# Redesigning a minibinder against FlgN

The target is the flagellar protein FlgN from Fictibacillus, or possibly one domain of it. Its site is mostly helical, mixing hydrophobic side chains with polar and charged ones.

Target sequence: MEAAKMIALLDKLNSVHQELISLGQRKTEAVKKGEMMILNALLKEEDIHTKKLQQIDAERTMHFGSRTLSDIMASCASADQERLSELQQEIQLNYETLKQVNELNQQLLHQSLQVVNLTLDMMMPEAEPVNYTKPQMKGYGTAGTSLFDSKA

Starting binder, 64 residues: SSSSEEEEEKRIKKWPRKLKLIIAQILIVLFKLFNGDENSPEMKKLIKEFEELKKELKEDEEEE

Modelled complex:
Amino acid sequence: MEAAKMIALLDKLNSVHQELISLGQRKTEAVKKGEMMILNALLKEEDIHTKKLQQIDAERTMHFGSRTLSDIMASCASADQERLSELQQEIQLNYETLKQVNELNQQLLHQSLQVVNLTLDMMMPEAEPVNYTKPQMKGYGTAGTSLFDSKA
Amino acid sequence: SSSSEEEEEKRIKKWPRKLKLIIAQILIVLFKLFNGDENSPEMKKLIKEFEELKKELKEDEEEE
């Protein structure tokens, strides 16, 4: 059943978000206290979860190819549609929480994370006119250098 | 002891890039899952930025 595989995939994705949130909050405390050994251990633990993200993306590709959540929802029973919608909402909330935790940690390290602002609009195009408030979302606010070059 | 401290400083200086890498990786996965247009200019730019950042972090680790 395609829906059951998508549900399991989204569950894994939510779990990774939750772990990264917990790690991010612990990193905030470690930075505040100047506990560099703890911070280093947290950074290593974080690598485990980035590997899980790679595995999740590989599973997505293997089972669904380029099909989206919307494609799967259009072809599944109402109960599965409801569960998938709940999981999508959970992912959105967890992503926003993770973004906030990462933004706080970036402020502690004097860095900015502009990619998050642009791609969130692209990821959740609820209202296309609203998503287009700048000249072009694809490049103006991110200039490439502000995201991937340290401003430190 | 100063050698170990220098290694921790190098690892901490990588943290801003690791933060960006993690968010970019998540966004790539979520964009593919929710939007589906893997050929869009925005997706291609994000993937390129992710791969460049990943390469930079790997090169720094090999230099250690």

All structures and binding outcomes here come from computation, not experiment. Each step makes replacements in the binder and is compared with the reference, the best design up to that point.

## Step 1

With W15H + L33I, the modelled interface improves. In the binder's first helix, W15 spreads over target K27, V31, L39, L43, N105 and L109. The smaller histidine keeps L43 and L109 and hydrogen-bonds to K27, which may suit this partly polar patch. I33 loses target M6 but retains L10, R60 and a backbone hydrogen bond with L69. Both replacements enter the reference, with their separate contributions unknown.

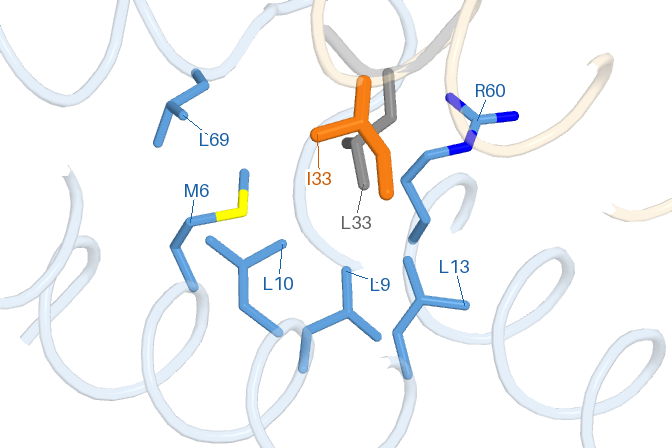
L33I near target L10, R60 and L69, with the old binder laid onto the new pose (old side chain gray, new orange, target blue). Dashes in these pictures mark polar contacts in a single prediction; some don't hold up in repeat predictions, and the text doesn't count them.

## Step 2

R11E leaves predicted binding about the same. Arginine sits beside the like-charged target K44. Glutamate removes that pairing but only grazes target N40 and L43, forming no salt bridge. The reference keeps R11.

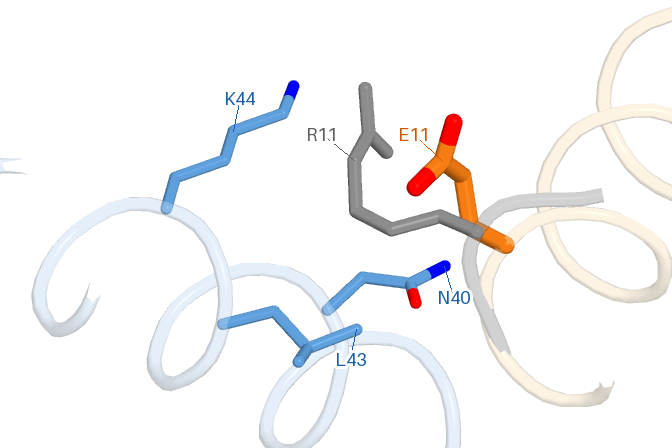
R11E beside target N40, L43 and K44.

## Step 3

L19Q + Q25F + F34I is predicted to bind far worse and is dropped. No reliable pose emerges, so only the old contacts offer clues: L19 lies against target N102, N105 and Q106, Q25 against L53, and F34 among L69, Q88 and I91. Any of these could be disrupted.

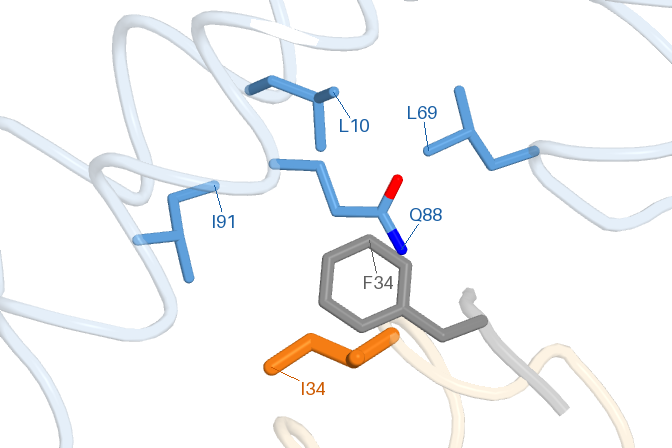
F34I laid onto the earlier pose, near target L10, L69, Q88 and I91.

## Step 4

For K20S + I26S + K32R, the predicted effect is roughly neutral, and the reference stands. S20 hydrogen-bonds to target Q106, which lysine merely touches. Serine at 26 gives up target L53, keeps Y95 and turns contact with H17 into a hydrogen bond, perhaps offsetting the lost packing. R32 preserves lysine's salt bridge with target D57.

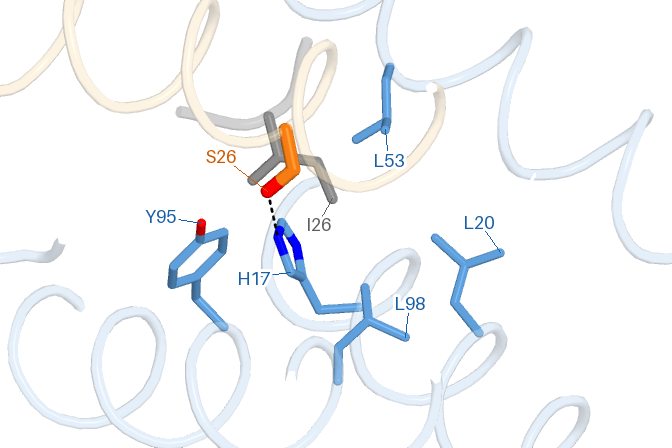
I26S among target H17, L20, L53, Y95 and L98.

## Step 5

The variant K13F + F34V is expected to be a weaker binder and is set aside. F13 rests against target L113, which lysine hardly reaches. V34, however, loses target L69, Q88 and I91 and just brushes T68. The pose shifts, and binder D37 pairs with target R60. Valine is plausibly too short to fill the ring's place.

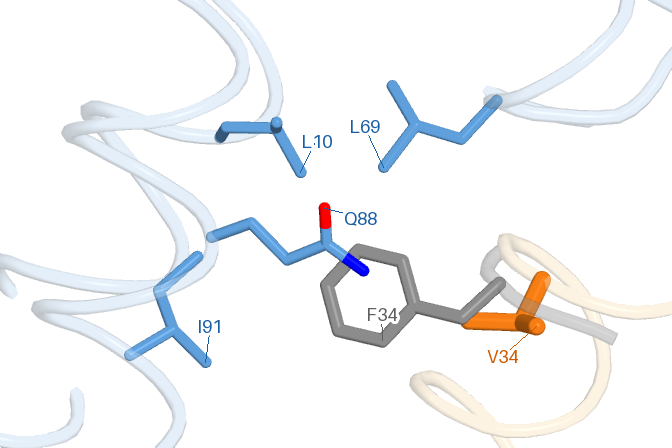
F34V with target L10, L69, Q88 and I91.

## Step 6

K32D is predicted to bind better and becomes the reference. Position 32 faces opposite charges on the target: lysine bridges to D57 while sitting near R60, and aspartate bridges to R60 while sitting near D57. That exchange alone offers no obvious advantage. The gain may come from the accompanying pose shift, which lets binder R11 hydrogen-bond to target N40 and binder K45 pair with target E96.

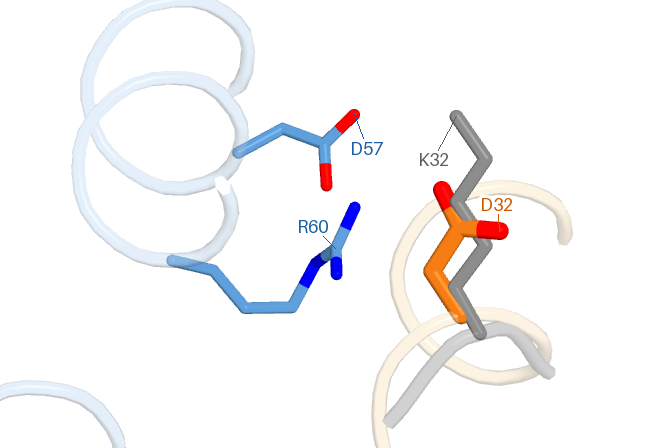
K32D beside target D57 and R60.

## Step 7

The modelled interface deteriorates sharply with I12A + K20R + F34A, which is discarded. There is no credible pose to inspect. In the reference, I12 covers target M36, L39 and N40, K20 touches Q106, and F34 nestles among L10, L69, Q88 and I91. The alanines strip hydrophobic bulk from two separate patches, a likely cause.

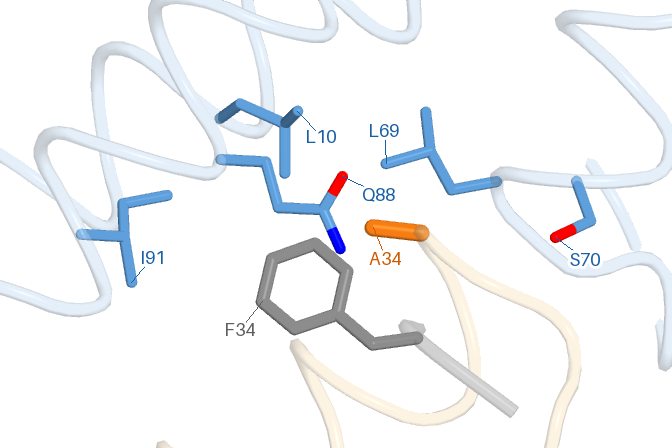
F34A laid onto the earlier pose, near target L10, L69, Q88 and I91.

## Step 8

I12F has a negative predicted effect, so isoleucine stays. The ring keeps target M36 and L39, loses N40 and reaches L109 and L113, while binder P16 loses L109. This single replacement suggests that shape matters here as well as hydrophobicity, with the larger ring possibly crowding its neighbour.

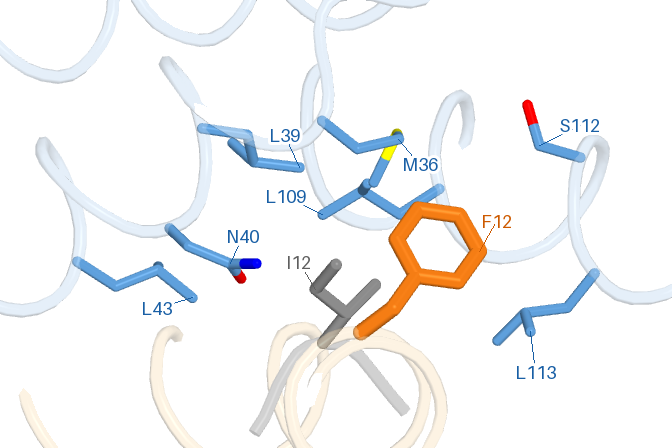
I12F among target M36, L39, N40, L109 and L113.

## Step 9

E8N + I12M + K18R is expected to be a much weaker binder and is not kept. N8 turns contact with target N40 into a hydrogen bond. R18 retains the salt bridge to target D47 and adds E46 and L43. Meanwhile, M12 keeps target M36 but trades L39 and N40 for L109, and binder R11 loses N40, L43 and K44. Those losses may outweigh the new polar bonds.

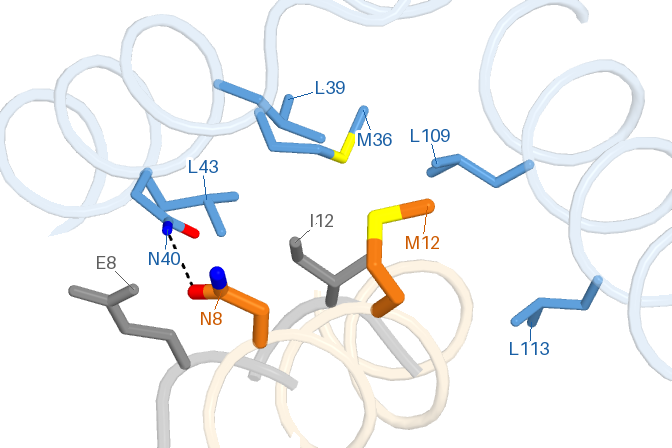
I12M and E8N near target M36, L39, N40 and L109.

## Step 10

The predicted effect of H15Q + D32Y is strongly negative, leaving the reference unchanged. Q15 preserves histidine's contacts and adds a hydrogen bond to target E46. Y32 still leans on target R60 but cannot form a salt bridge. The missing charge is a reasonable suspect, though neither replacement is tested alone.

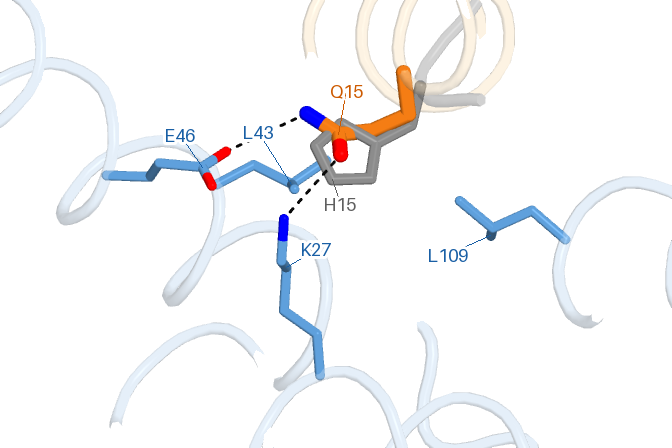
H15Q with target K27, L43, E46 and L109.

## Step 11

P16M + I22E is predicted to bind better, and both are carried forward. Methionine extends proline's contact with target L109 to H110 and is generally kinder to a helix. E22 exchanges packing against target E46 and T50 for a hydrogen bond to N102, despite E46's like charge. The start of the helix also finds new partners: binder E5, E8 and E9 meet target L120, V116 and L113, respectively, as E8 and R11 leave N40.

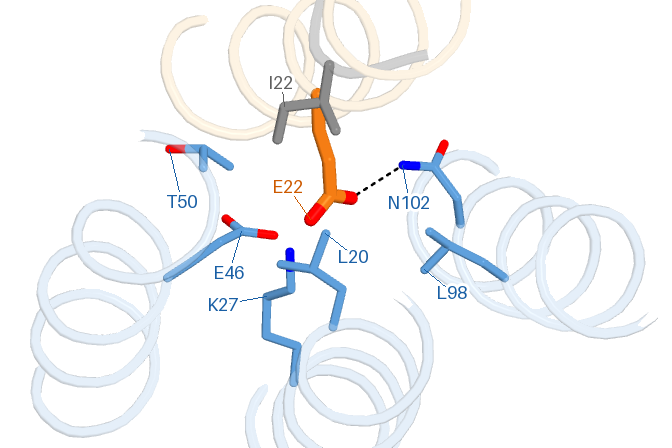
I22E near target E46, T50 and N102.

## Step 12

With L19S + I23L, the modelled interface deteriorates, and the pair is dropped. L19 fits against target N102, N105 and Q106, with a backbone hydrogen bond to N102, whereas serine only skims N102 and Q106. L23 keeps isoleucine's contact with target N102. Lost bulk at 19 seems the likelier cause, since even polar target residues offer surface to pack against.

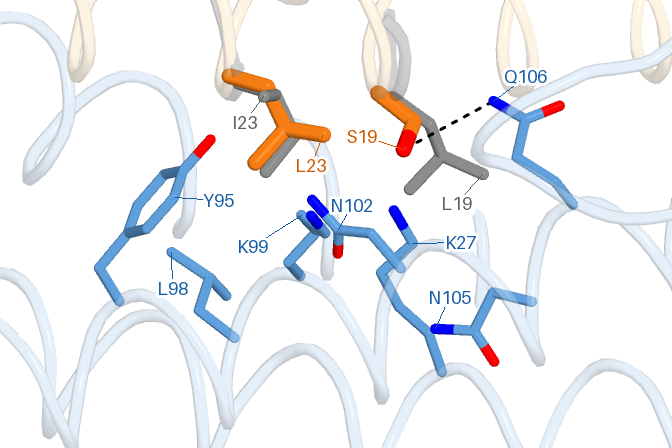
L19S and I23L near target N102, N105 and Q106.

## Step 13

K20S + L30M is predicted to bind much worse and is rejected. S20 again hydrogen-bonds to target Q106, and M30 adds target I91 to leucine's contact with Y95. Elsewhere, binder V29, D32 and L46 lose packing against target L53, D57 and Y95, respectively. S20 was tolerated within step 4, so suspicion leans toward methionine, but its own contacts do not explain the drop.

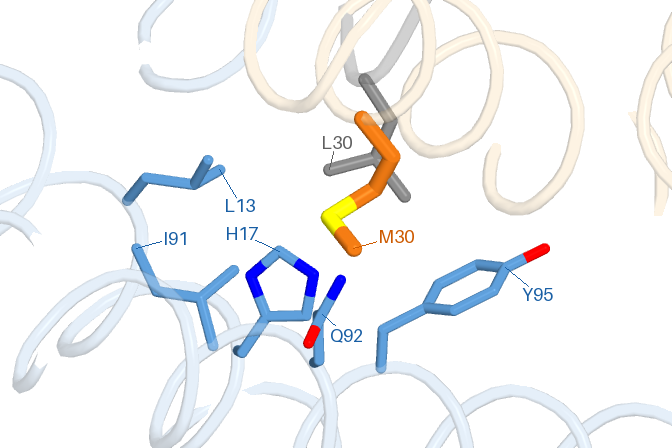
L30M with target I91, Q92 and Y95.

## Step 14

D37K + E49V has a large negative predicted effect and goes no further. The variant yields no dependable pose. In the reference, loop residue D37 has no steady target partner, while E49, in the second helix, hydrogen-bonds to target Y95. Valine cannot make that bond, but the loop's charge reversal could also matter.

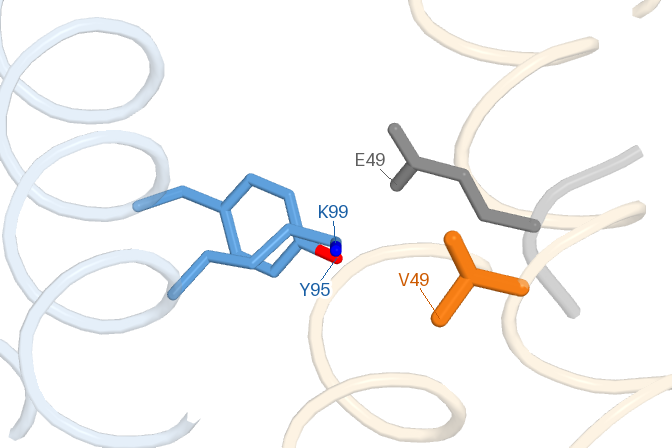
E49V laid onto the earlier pose, beside target Y95 and K99.

## Step 15

The modelled interface holds about level with K13Q + E49D, so the reference stays. Q13 touches target L113 as lysine does. D49 keeps the hydrogen bond to target Y95 and gains a salt bridge to K99, possibly offset by the nearby like charge of E96.

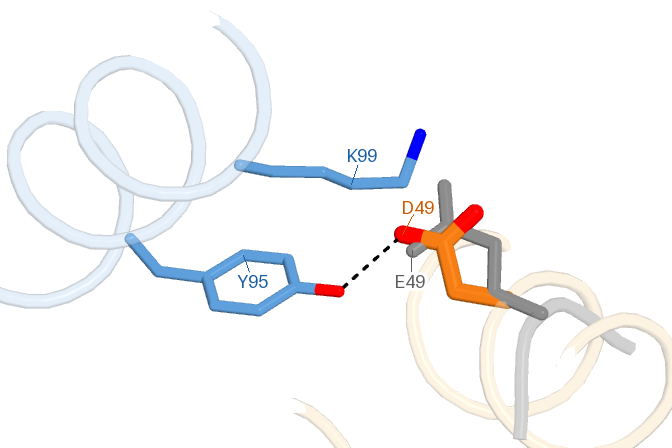
E49D beside target Y95 and K99.

## Step 16

K18R + A24V + D32K is expected to be a stronger binder and becomes the reference. R18 keeps the salt bridge to target D47 and adds contact with L43. V24 reaches target Y140, where alanine has no steady partner. K32 moves its salt bridge from target R60 back to D57. Binder Q25 gains target L53 and a hydrogen bond to the T50 backbone, while binder E49 loses its bond to Y95. Since K32D helped alone, the other replacements or the changed background may account for this gain.

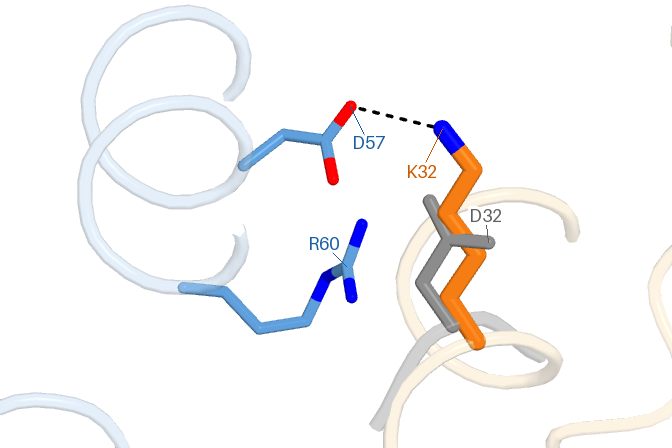
D32K beside target D57 and R60.

## Step 17

With E9K + K14Y + L27Q, the predicted effect is positive, and all three are kept. Position 9 moves from target L120 to L113, with lysine also hydrogen-bonding to N117. Y14 lies against target L43, where lysine has no lasting contact. Q27 loses target Y140 but adds a hydrogen bond to its contact with Y95. Combining packing with polar bonds plausibly suits these mixed surfaces.

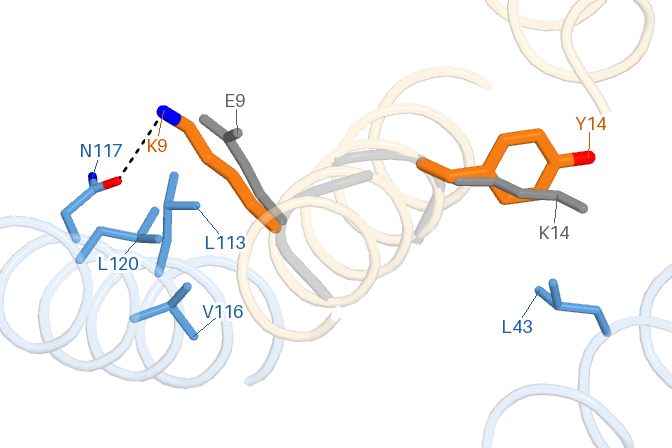
E9K and K14Y with target L43, L113, N117 and L120.

## Step 18

E5Q + I23E makes little difference to predicted binding and is not adopted. Q5 touches target T119, L120 and M123 just as glutamate does. E23 loses isoleucine's contacts with target K99 and N102 without apparent cost, suggesting that they contribute little.

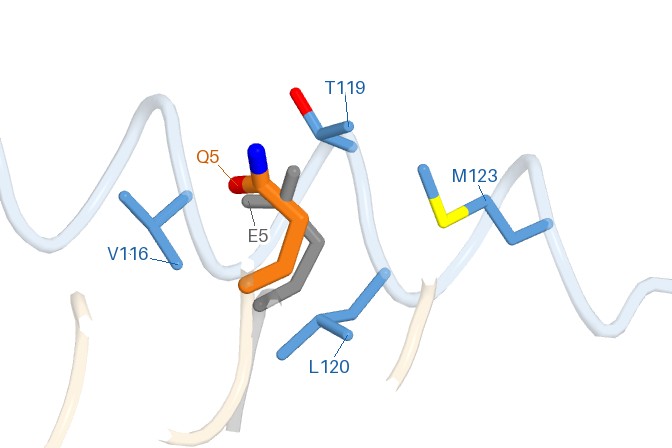
E5Q with target V116, T119, L120 and M123.

## What the predictions favor

The best design comes from step 17 and is predicted to bind far better than the start, with a confidently modelled interface. It carries E9K + K14Y + W15H + P16M + K18R + I22E + A24V + L27Q + L33I, with position 32 back at lysine.

Final binder: SSSSEEEEKKRIKYHMRRLKLEIVQIQIVLFKIFNGDENSPEMKKLIKEFEELKKELKEDEEEE

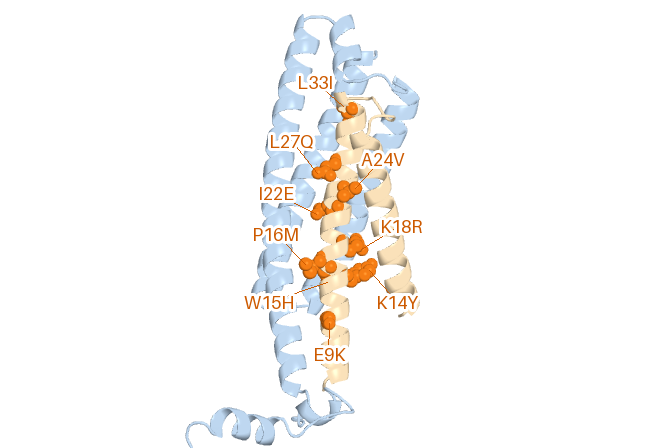
The final complex, with the target pale blue, the binder pale orange and side chains that differ from the start as orange spheres.

The binder's first helix carries the interface, and the predictions favor keeping its hydrophobic anchors. F34 sits among target L69, Q88 and I91, with binder I33 next door on target L10 and R60. L19 covers target N102, N105 and Q106, and L30 meets Y95. I12 ends up against target L109, S112 and L113, and M16 against L109 and H110.

Around these, the favored side chains match their target partners: an aromatic Y14 on L43, R18 bridging to E46 and D47, and hydrogen bonds from K9 to N117, H15 to N40 in the final pose, E22 to N102 and Q27 to Y95. Position 32 appears to accept either charge, since target D57 and R60 each offer a salt bridge. Positions 5, 11 and 23 tolerate polar or acidic replacements in the backgrounds tried.

The predictions argue against shrinking F34, swapping L19 for a polar residue or exchanging I12 for alanine, methionine or phenylalanine. They also disfavor the combinations containing L30M, D32Y or E49V. Of these warnings, only I12F rests on a replacement made alone.